# Variants of a minibinder against a UspA domain-containing protein

The target is a UspA domain-containing protein from Thermococci.

Target sequence: MMIMEVLNRIISRKFRDIAGDRYEQIAKRYREFLLLPEELVLPEVKSILFPVDRFSLDIPEELFETLRAYAGASLKLIYISEKRTLHIIEQTLGKEEAEKLKAEKMRFASETLRNLAPRLENLGLSVETDYFIGSKSDDVIELMSTGKFDLLVISRCFGSEPSRTSPISPVVFKIVQHIDEPVIVY

Starting binder sequence: SIIIINLQDRDEFEGFTQNVFRVTVEGETRYLIVISDPNGKVLSKRLYDSVDDLEAVREDFKAFVRRVLQ

Computed backbone of the complex, before any changes:
């Protein structure tokens, strides 16, 4: 195994002019990059954010296998519906139609969370569920910025149906560019 | 397949942003470097097998931005 050679090479090249007393600060900042022997398991994950929407529900068994590595962590499973869609319906068709749509979305979200949460709990995760109406990209970024979550788990289709040529949705691409935490995309 | 994305570096220069992501797919790691303008429009998206000298990557970013601003 060549872990020490890789670590020494990366540290040397990245920080070749750095005095020794700054080395520990830099190594701590890049701990995941420098210390991980396995590519699919992240160290020290205690709290996971798992946002879903109607596009996120084709979940491969490989994700559940991956999440077993984090048994003992907490996981917040949230269903997010777009506020703008409800606003447009209210302005166009009135308050009664907007409330009808809101109720339909809440019912679907509740059913989704009820079906998915037990599957995640079976992995040894402590699952908390929530539903809310908001902005899918902005709200995920804001939640991650609170510092309460160590890991984001998200569908490549979150926010939109994917094209056959796009590996992740524009919503997911925006999110990953604005957060510091690691992301698992399924 | 599952994708693991880790932010390795984020640099800002003249309102432009460069993100360096370590991207792992099926046990293979590559590096995605994304440069965006001040409005968030992606100007460059390149995938590399390794990033051996992040200081050089940051200097190349500044040079790129200077050319765009000429």
């Amino acid at each position: 195994m060549m872990i020490m050679e890789v670590l020494n090479r990366i540290i040397s090249r990245k920080f070749r002019d750095i005095a020794g007393d700054r080395y520990e600060q830099i190594a701590k900042r890049y701990r995941e990059f420098l210390l991980l022997p396995e590519e699919l398991v992240l160290p020290e994950v205690k709290s996971i954010l798992f946002p879903v929407d109607r596009f996120s529900l084709d979940i491969p068994e490989e994700l559940f296998e991956t999440l077993r590595a984090y048994a003992g962590a907490s996981l917040k499973l949230i269903y997010i519906s777009e506020k703008r869609t409800l606003h447009i319906i209210e302005q166009t068709l009135g308050k009664e139609e907007a409330e009808k749509l809101k109720a339909e979305k809440m019912r679907f979200a509740s059913e989704t969370l009820r079906n998915l949460a037990p599957r995640l709990e079976n992995l040894g995760l402590s699952v908390e569920t929530d539903y809310f109406i908001g902005s899918k990209s902005d709200d995920v970024i804001e939640l991650m910025s609170t510092g309460k979550f160590d890991l984001l788990v998200i569908s490549r289709c979150f926010g939109s149906e994917p094209s056959r040529t796009s590996p992740i949705s524009p919503v997911v691409f925006k999110i990953v560019q604005h957060i510091d935490e690691p992301v698992i995309v399924y | 397949s599952i994708i693991i994305i880790n932010l390795q570096d984020r640099d800002e220069f003249e309102g432009f942003t460069q993100n360096v992501f370590r991207v792992t797919v099926e046990g293979e790691t590559r590096y995605l470097i994304v440069i965006s303008d001040p409005n968030g429009k992606v100007l460059s998206k390149r995938l590399y097998d390794s990033v051996d000298d992040l200081e050089a990557v940051r200097e190349d970013f500044k040079a790129f931005v200077r050319r765009v601003l000429q």

All structures and binding changes described here are computed, and none has been checked by measurement.

## 1. I2L

The predicted binding call for I2L is a gain. In a loop at the binder's N-terminus, I2 rests against target E62, L63 and Y186. Leucine keeps these contacts and, with a shift in pose, also reaches target T66 and I184. The two side chains are the same size, but leucine branches farther from the backbone, which may suit this largely nonpolar site between a target helix and strand. The variant becomes the running best.

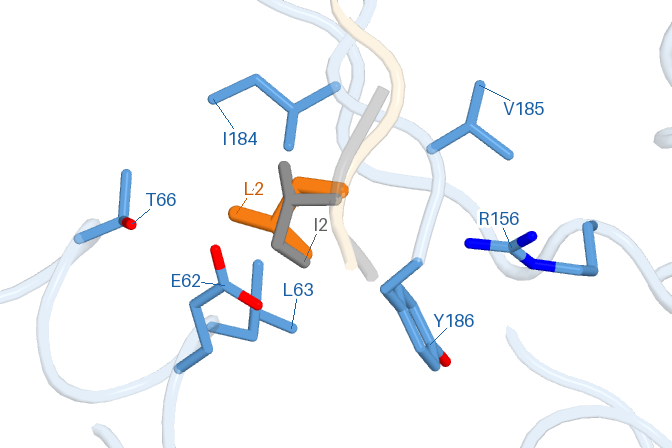
I2L with target E62, L63, T66, R156, I184, V185 and Y186; close-ups show the old side chain in gray, the new one in orange and target residues in blue. Here and below, any dashes link polar atoms that lie close in one sampled model; some don't hold up in repeat predictions, and the text doesn't count them.

## 2. L2F+V51I

L2F+V51I is predicted to be strongly affinity-reducing. The variant cannot be placed reliably on the target, so its contacts are unknown. Binder V51 lies in a loop with no lasting target contact, whereas L2 is nestled among target side chains. The bulky phenylalanine is therefore the likelier cause, although this pair does not separate the two mutations. Neither is kept.

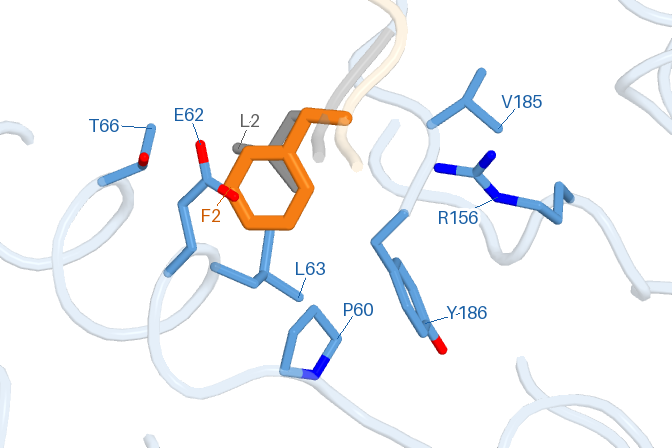
L2F, laid onto the earlier design's pose, with target P60, E62, L63, T66, R156, V185 and Y186.

## 3. I3W

With I3W, predicted binding moves sharply downward. I3, in the binder's first strand, forms a backbone hydrogen bond with target V185 and lies against that residue. Tryptophan preserves the bond, but its side chain meets target P167 and I168 instead, and the binder adopts a different pose. The large, rigid ring may fit only by pulling the binder out of a better alignment. The running best retains I3.

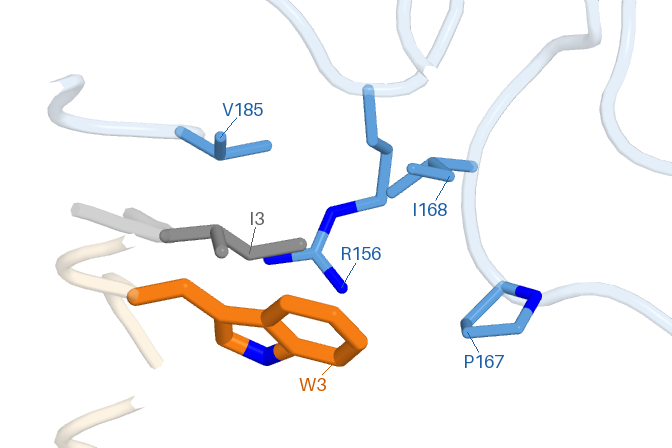
I3W with target R156, P167, I168 and V185.

## 4. S1Y+N19I

S1Y+N19I has essentially no effect on modelled binding. At the binder's tip, Y1 keeps the backbone hydrogen bond that S1 makes to target R156, adding further hydrogen bonding and packing there. In the second strand, I19 leans on target Q177 but cannot donate the hydrogen bond that N19 gives to its backbone. The pose shifts, and binder L2 loses touch with target I184. Gains and losses may cancel, and the pair is set aside.

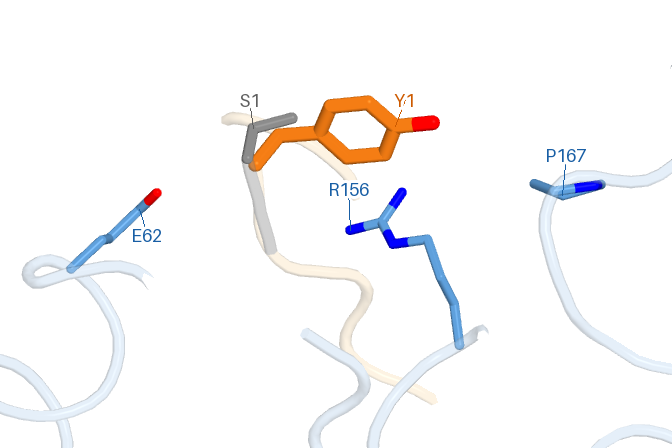
S1Y with target E62, R156 and P167.

## 5. L2W+N19T

With L2W+N19T in place, the binder is expected to bind the target far worse. No dependable pose emerges. Tryptophan may be too large for the site that holds binder L2, and the shorter threonine may miss the target Q177 backbone that N19 reaches. Either or both could be responsible, and the running best is unchanged.

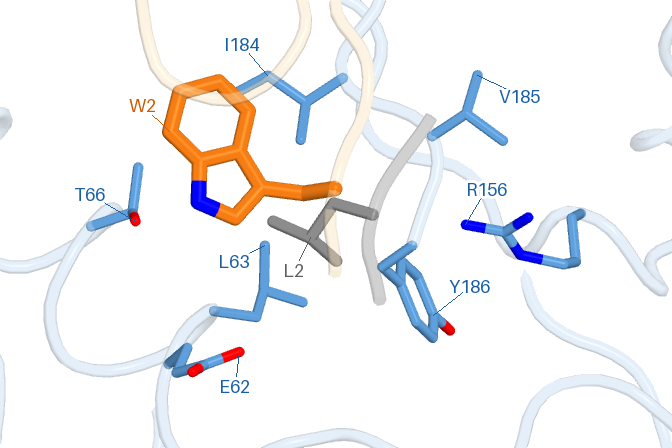
L2W with target E62, L63, T66, R156, I184, V185 and Y186.

## 6. E12H+E26G

The computed call for E12H+E26G is a gain in binding. Binder position 12 is in the first strand and position 26 in a loop, and neither touches the target consistently before or after. The pose shifts, but the contacts do not explain the result. Removing two negative charges might ease the approach to acidic target residues, or glycine might relax its loop. Both mutations join I2L in the running best, with no way to divide the credit.

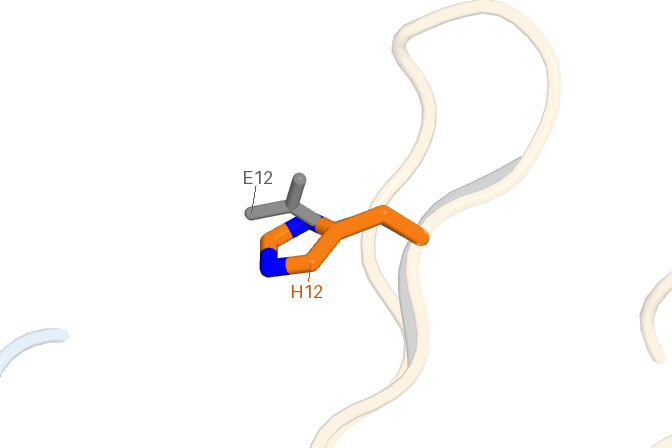
E12H, with no target residue near enough to be drawn.

## 7. L2F

L2F alone is computed to be strongly affinity-reducing. Binder F2 touches the same target residues as L2, namely E62, L63, T66, I184 and Y186, and the shifted pose even brings binder I3 against target P167. The contacts thus give no explanation. Having the same neighbors need not mean fitting equally well, and a flat ring may sit awkwardly where leucine settles easily. The result also suggests that L2F could account for the loss in variant 2. Leucine stays.

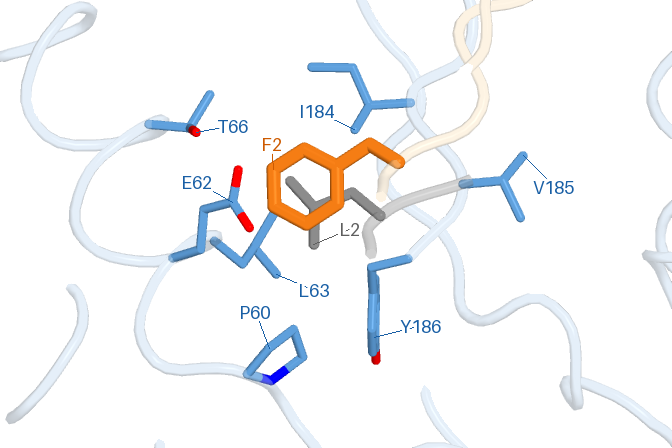
L2F with target P60, E62, L63, T66, I184, V185 and Y186.

## 8. I3Y+Q8H

I3Y+Q8H is unfavorable for predicted binding. Both positions belong to the binder's first strand. Y3 retains the backbone bond and packing with target V185 and adds contact with P167 as the pose shifts. Binder position 8 has no regular target partner as either glutamine or histidine. The loss echoes I3W and suggests that aromatic rings fit poorly here, though Q8H may contribute. Both mutations are dropped.

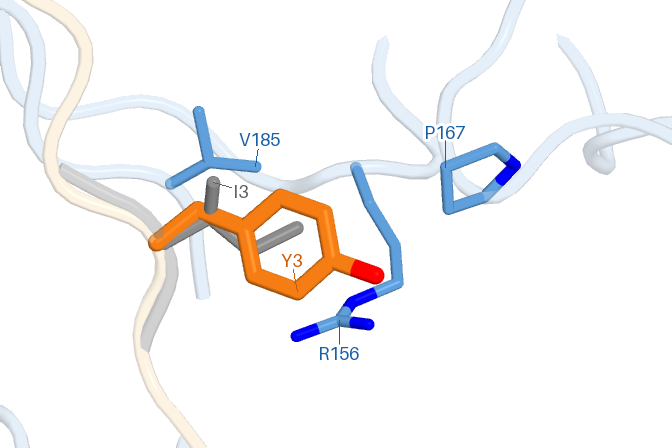
I3Y, with the old binder laid onto the new pose, beside target R156, P167 and V185.

## 9. L32R

For L32R, modelled binding moves neither up nor down appreciably. L32, in the binder's third strand, only grazes target F173. With arginine the pose shifts and no persistent contact remains at this position. So marginal a contact probably contributes little, and the charged group may simply face solvent. The running best keeps L32.

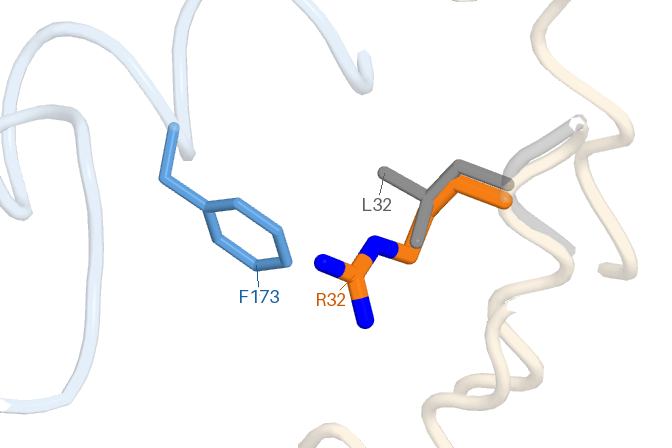
L32R with target F173.

## 10. F21R+D49S

Carrying F21R+D49S, the binder is predicted to bind much worse. F21, in its second strand, covers target V176 and Q177 near the end of a helix. Arginine still lies against both and adds hydrogen bonds to the backbone of target V176 and I179. The pose shifts, however. Although binder I5 now meets target V176, binder R10 loses its bonds to the backbone of target Q177 and I179, and binder V34 leaves target F173.

The new arginine may compete with R10 for the same stretch of backbone, so that its hydrogen bonds come at the cost of established ones. D49S, in a binder loop, makes no stable target contact, but a contribution cannot be excluded. Neither mutation is carried forward.

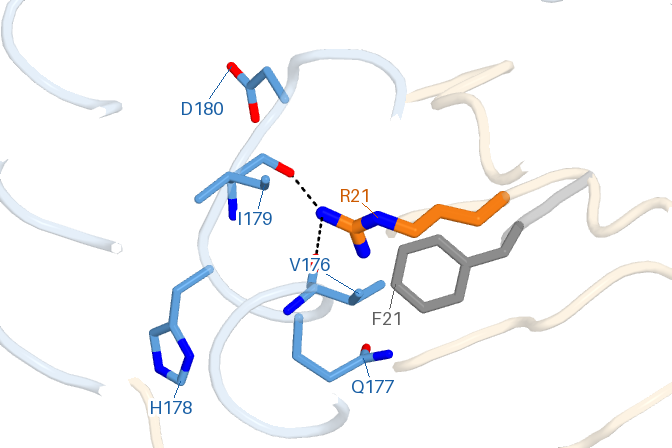
F21R with target V176, Q177, H178, I179 and D180.

## 11. R22Q

The predicted binding call for R22Q is no real change. R22, in the binder's second strand, rests against target L40. Glutamine gives up that contact, and the pose shifts. Arginine's long side chain can offer nonpolar surface to a leucine, but here the contact appears dispensable. R22 remains in the running best.

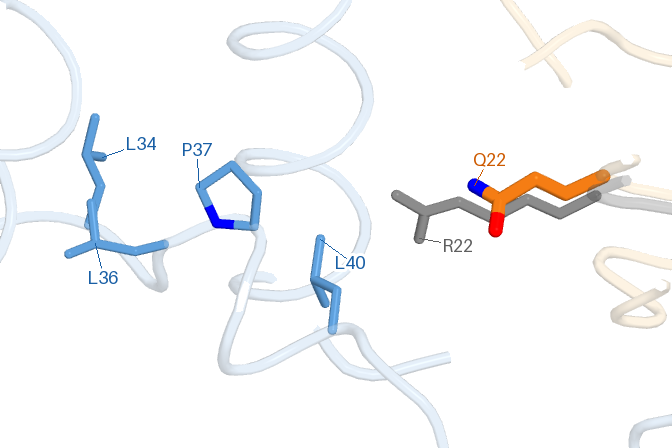
R22Q with target L34, L36, P37 and L40.

## 12. Q8L+S50R

Q8L+S50R is modelled as affinity-enhancing. The pose shifts, yet neither binder position 8 in the first strand nor position 50 in a loop holds a target contact before or after, so the contacts leave the gain unexplained. Leucine might support the strand, and arginine makes the binder's net charge more positive, as variant 6 does. Charge cannot be a sufficient rule, since L32R brings no benefit. Both mutations enter the running best.

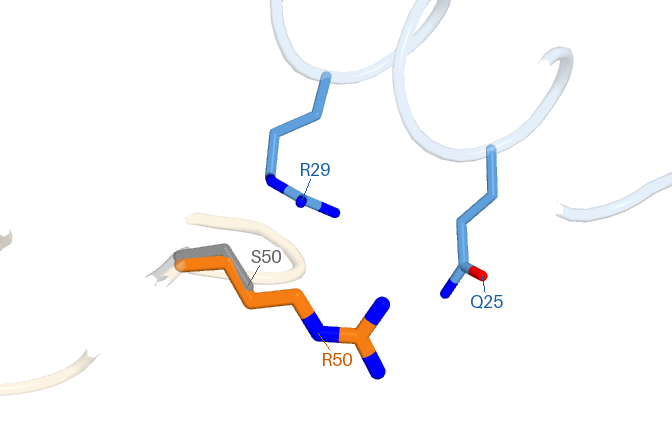
S50R, with the old binder laid onto the new pose, and target Q25 and R29.

## 13. I3M+V34S

With I3M+V34S, computed binding stays about level. In the running best, I3 holds target V185 through its backbone bond alone. M3 keeps that bond and, in a shifted pose, fits against target P167, I168 and V185. In the binder's third strand, V34S trades nonpolar contact with target F173 for a hydrogen bond to Q177. Flexible methionine may be easier to accommodate than an aromatic ring, but the two mutations could either offset each other or both be neutral. The pair is not adopted.

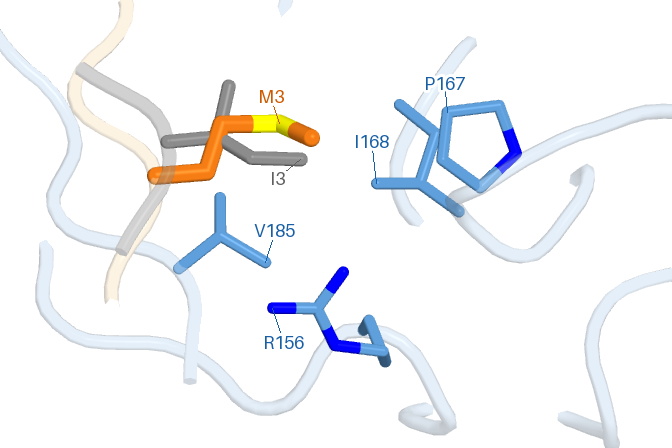
I3M with target R156, P167, I168 and V185.

## 14. S1W+D53Y

S1W+D53Y is highly unfavorable for predicted binding. Beforehand, binder S1 bonds through its backbone to target R156, while D53 sits in a binder loop with no regular target partner. The variant yields no trustworthy pose, so new contacts cannot explain the loss. Tyrosine is tolerated at position 1 in variant 4, which argues against a general ban on rings there. The larger tryptophan, a disturbed loop at position 53, or both may be at fault. The running best stands.

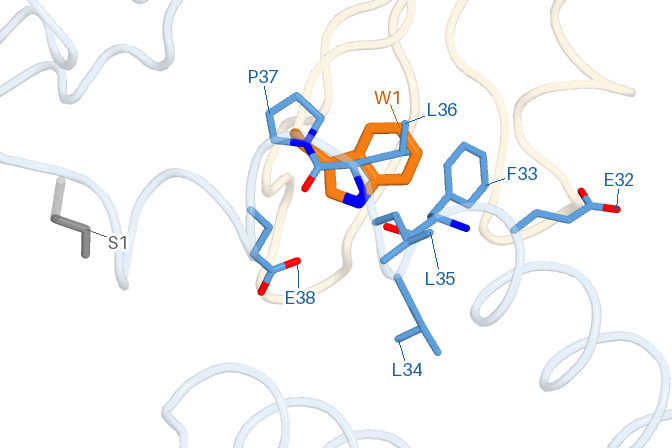
S1W, laid onto the earlier design's pose, with target E32, F33, L34, L35, L36, P37 and E38.

## 15. I5N+D53S

With I5N+D53S in place, the binder is expected to hold the target far more weakly. I5, in the binder's first strand, makes a backbone hydrogen bond with target V183, whereas binder D53 has no lasting contact. The variant's placement is too uncertain to assign contacts. Asparagine offers the same backbone groups, but it is polar and favors strands less than isoleucine, so it may undermine the strand that pairs with the target. A role for D53S remains possible, and neither mutation is kept.

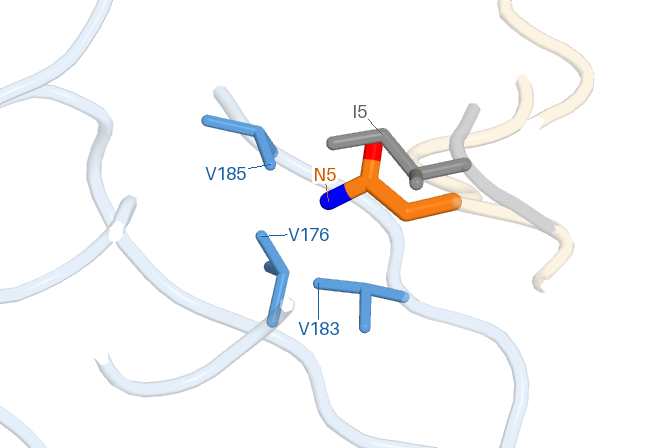
I5N, laid onto the earlier design's pose, with target V176, V183 and V185.

## The resulting design

The best design overall is variant 12, which carries I2L+Q8L+E12H+E26G+S50R. It is predicted to bind far better than the start, and its interface is modelled with confidence.

Final binder sequence: SLIIINLLDRDHFEGFTQNVFRVTVGGETRYLIVISDPNGKVLSKRLYDRVDDLEAVREDFKAFVRRVLQ

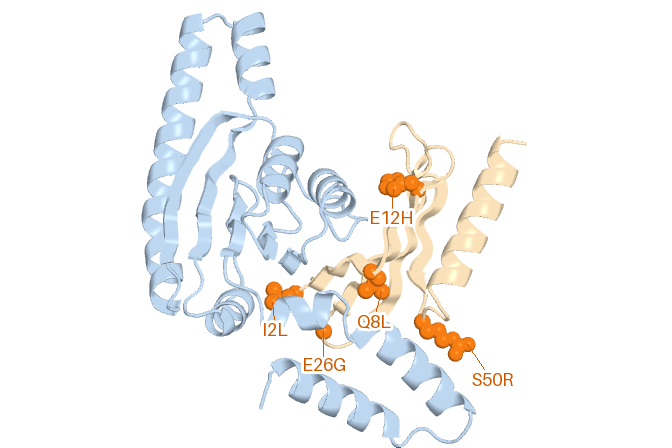
The whole final complex, with the target in pale blue, the binder in pale orange and side chains that differ from the start as orange spheres.

## What this target wants from a binder

The predictions favor a binder strand that pairs with the target's own, through backbone bonds from I3 and I5 to target V185 and V183. Strand-forming aliphatic residues suit both binder positions. Just ahead of them, binder S1 bonds to target R156, and leucine is the best residue tried at position 2, among target E62, L63, T66, I184 and Y186.

Around the target helix ending at H178, the favored design combines polar and nonpolar contacts. Binder R10 forms a salt bridge with target D180 and bonds to the backbone of Q177 and I179, while binder N19 also bonds to the Q177 backbone. Binder L7 lies against target D180, the ring of binder F21 covers target V176 and Q177, and binder V34, V42 and K45 gather around target F173. None of these binder residues is varied alone, so their individual worth is uncertain. Outside the direct contacts, the predictions favor E12H+E26G and Q8L+S50R as pairs.

The predictions argue against aromatic rings at binder positions 2 and 3 and, less certainly because the mutations come in pairs, against tryptophan at 1, asparagine at 5 and arginine at 21. Overall, they favor preserving the strand pairing and the R10 network over adding contacts that disturb the fit.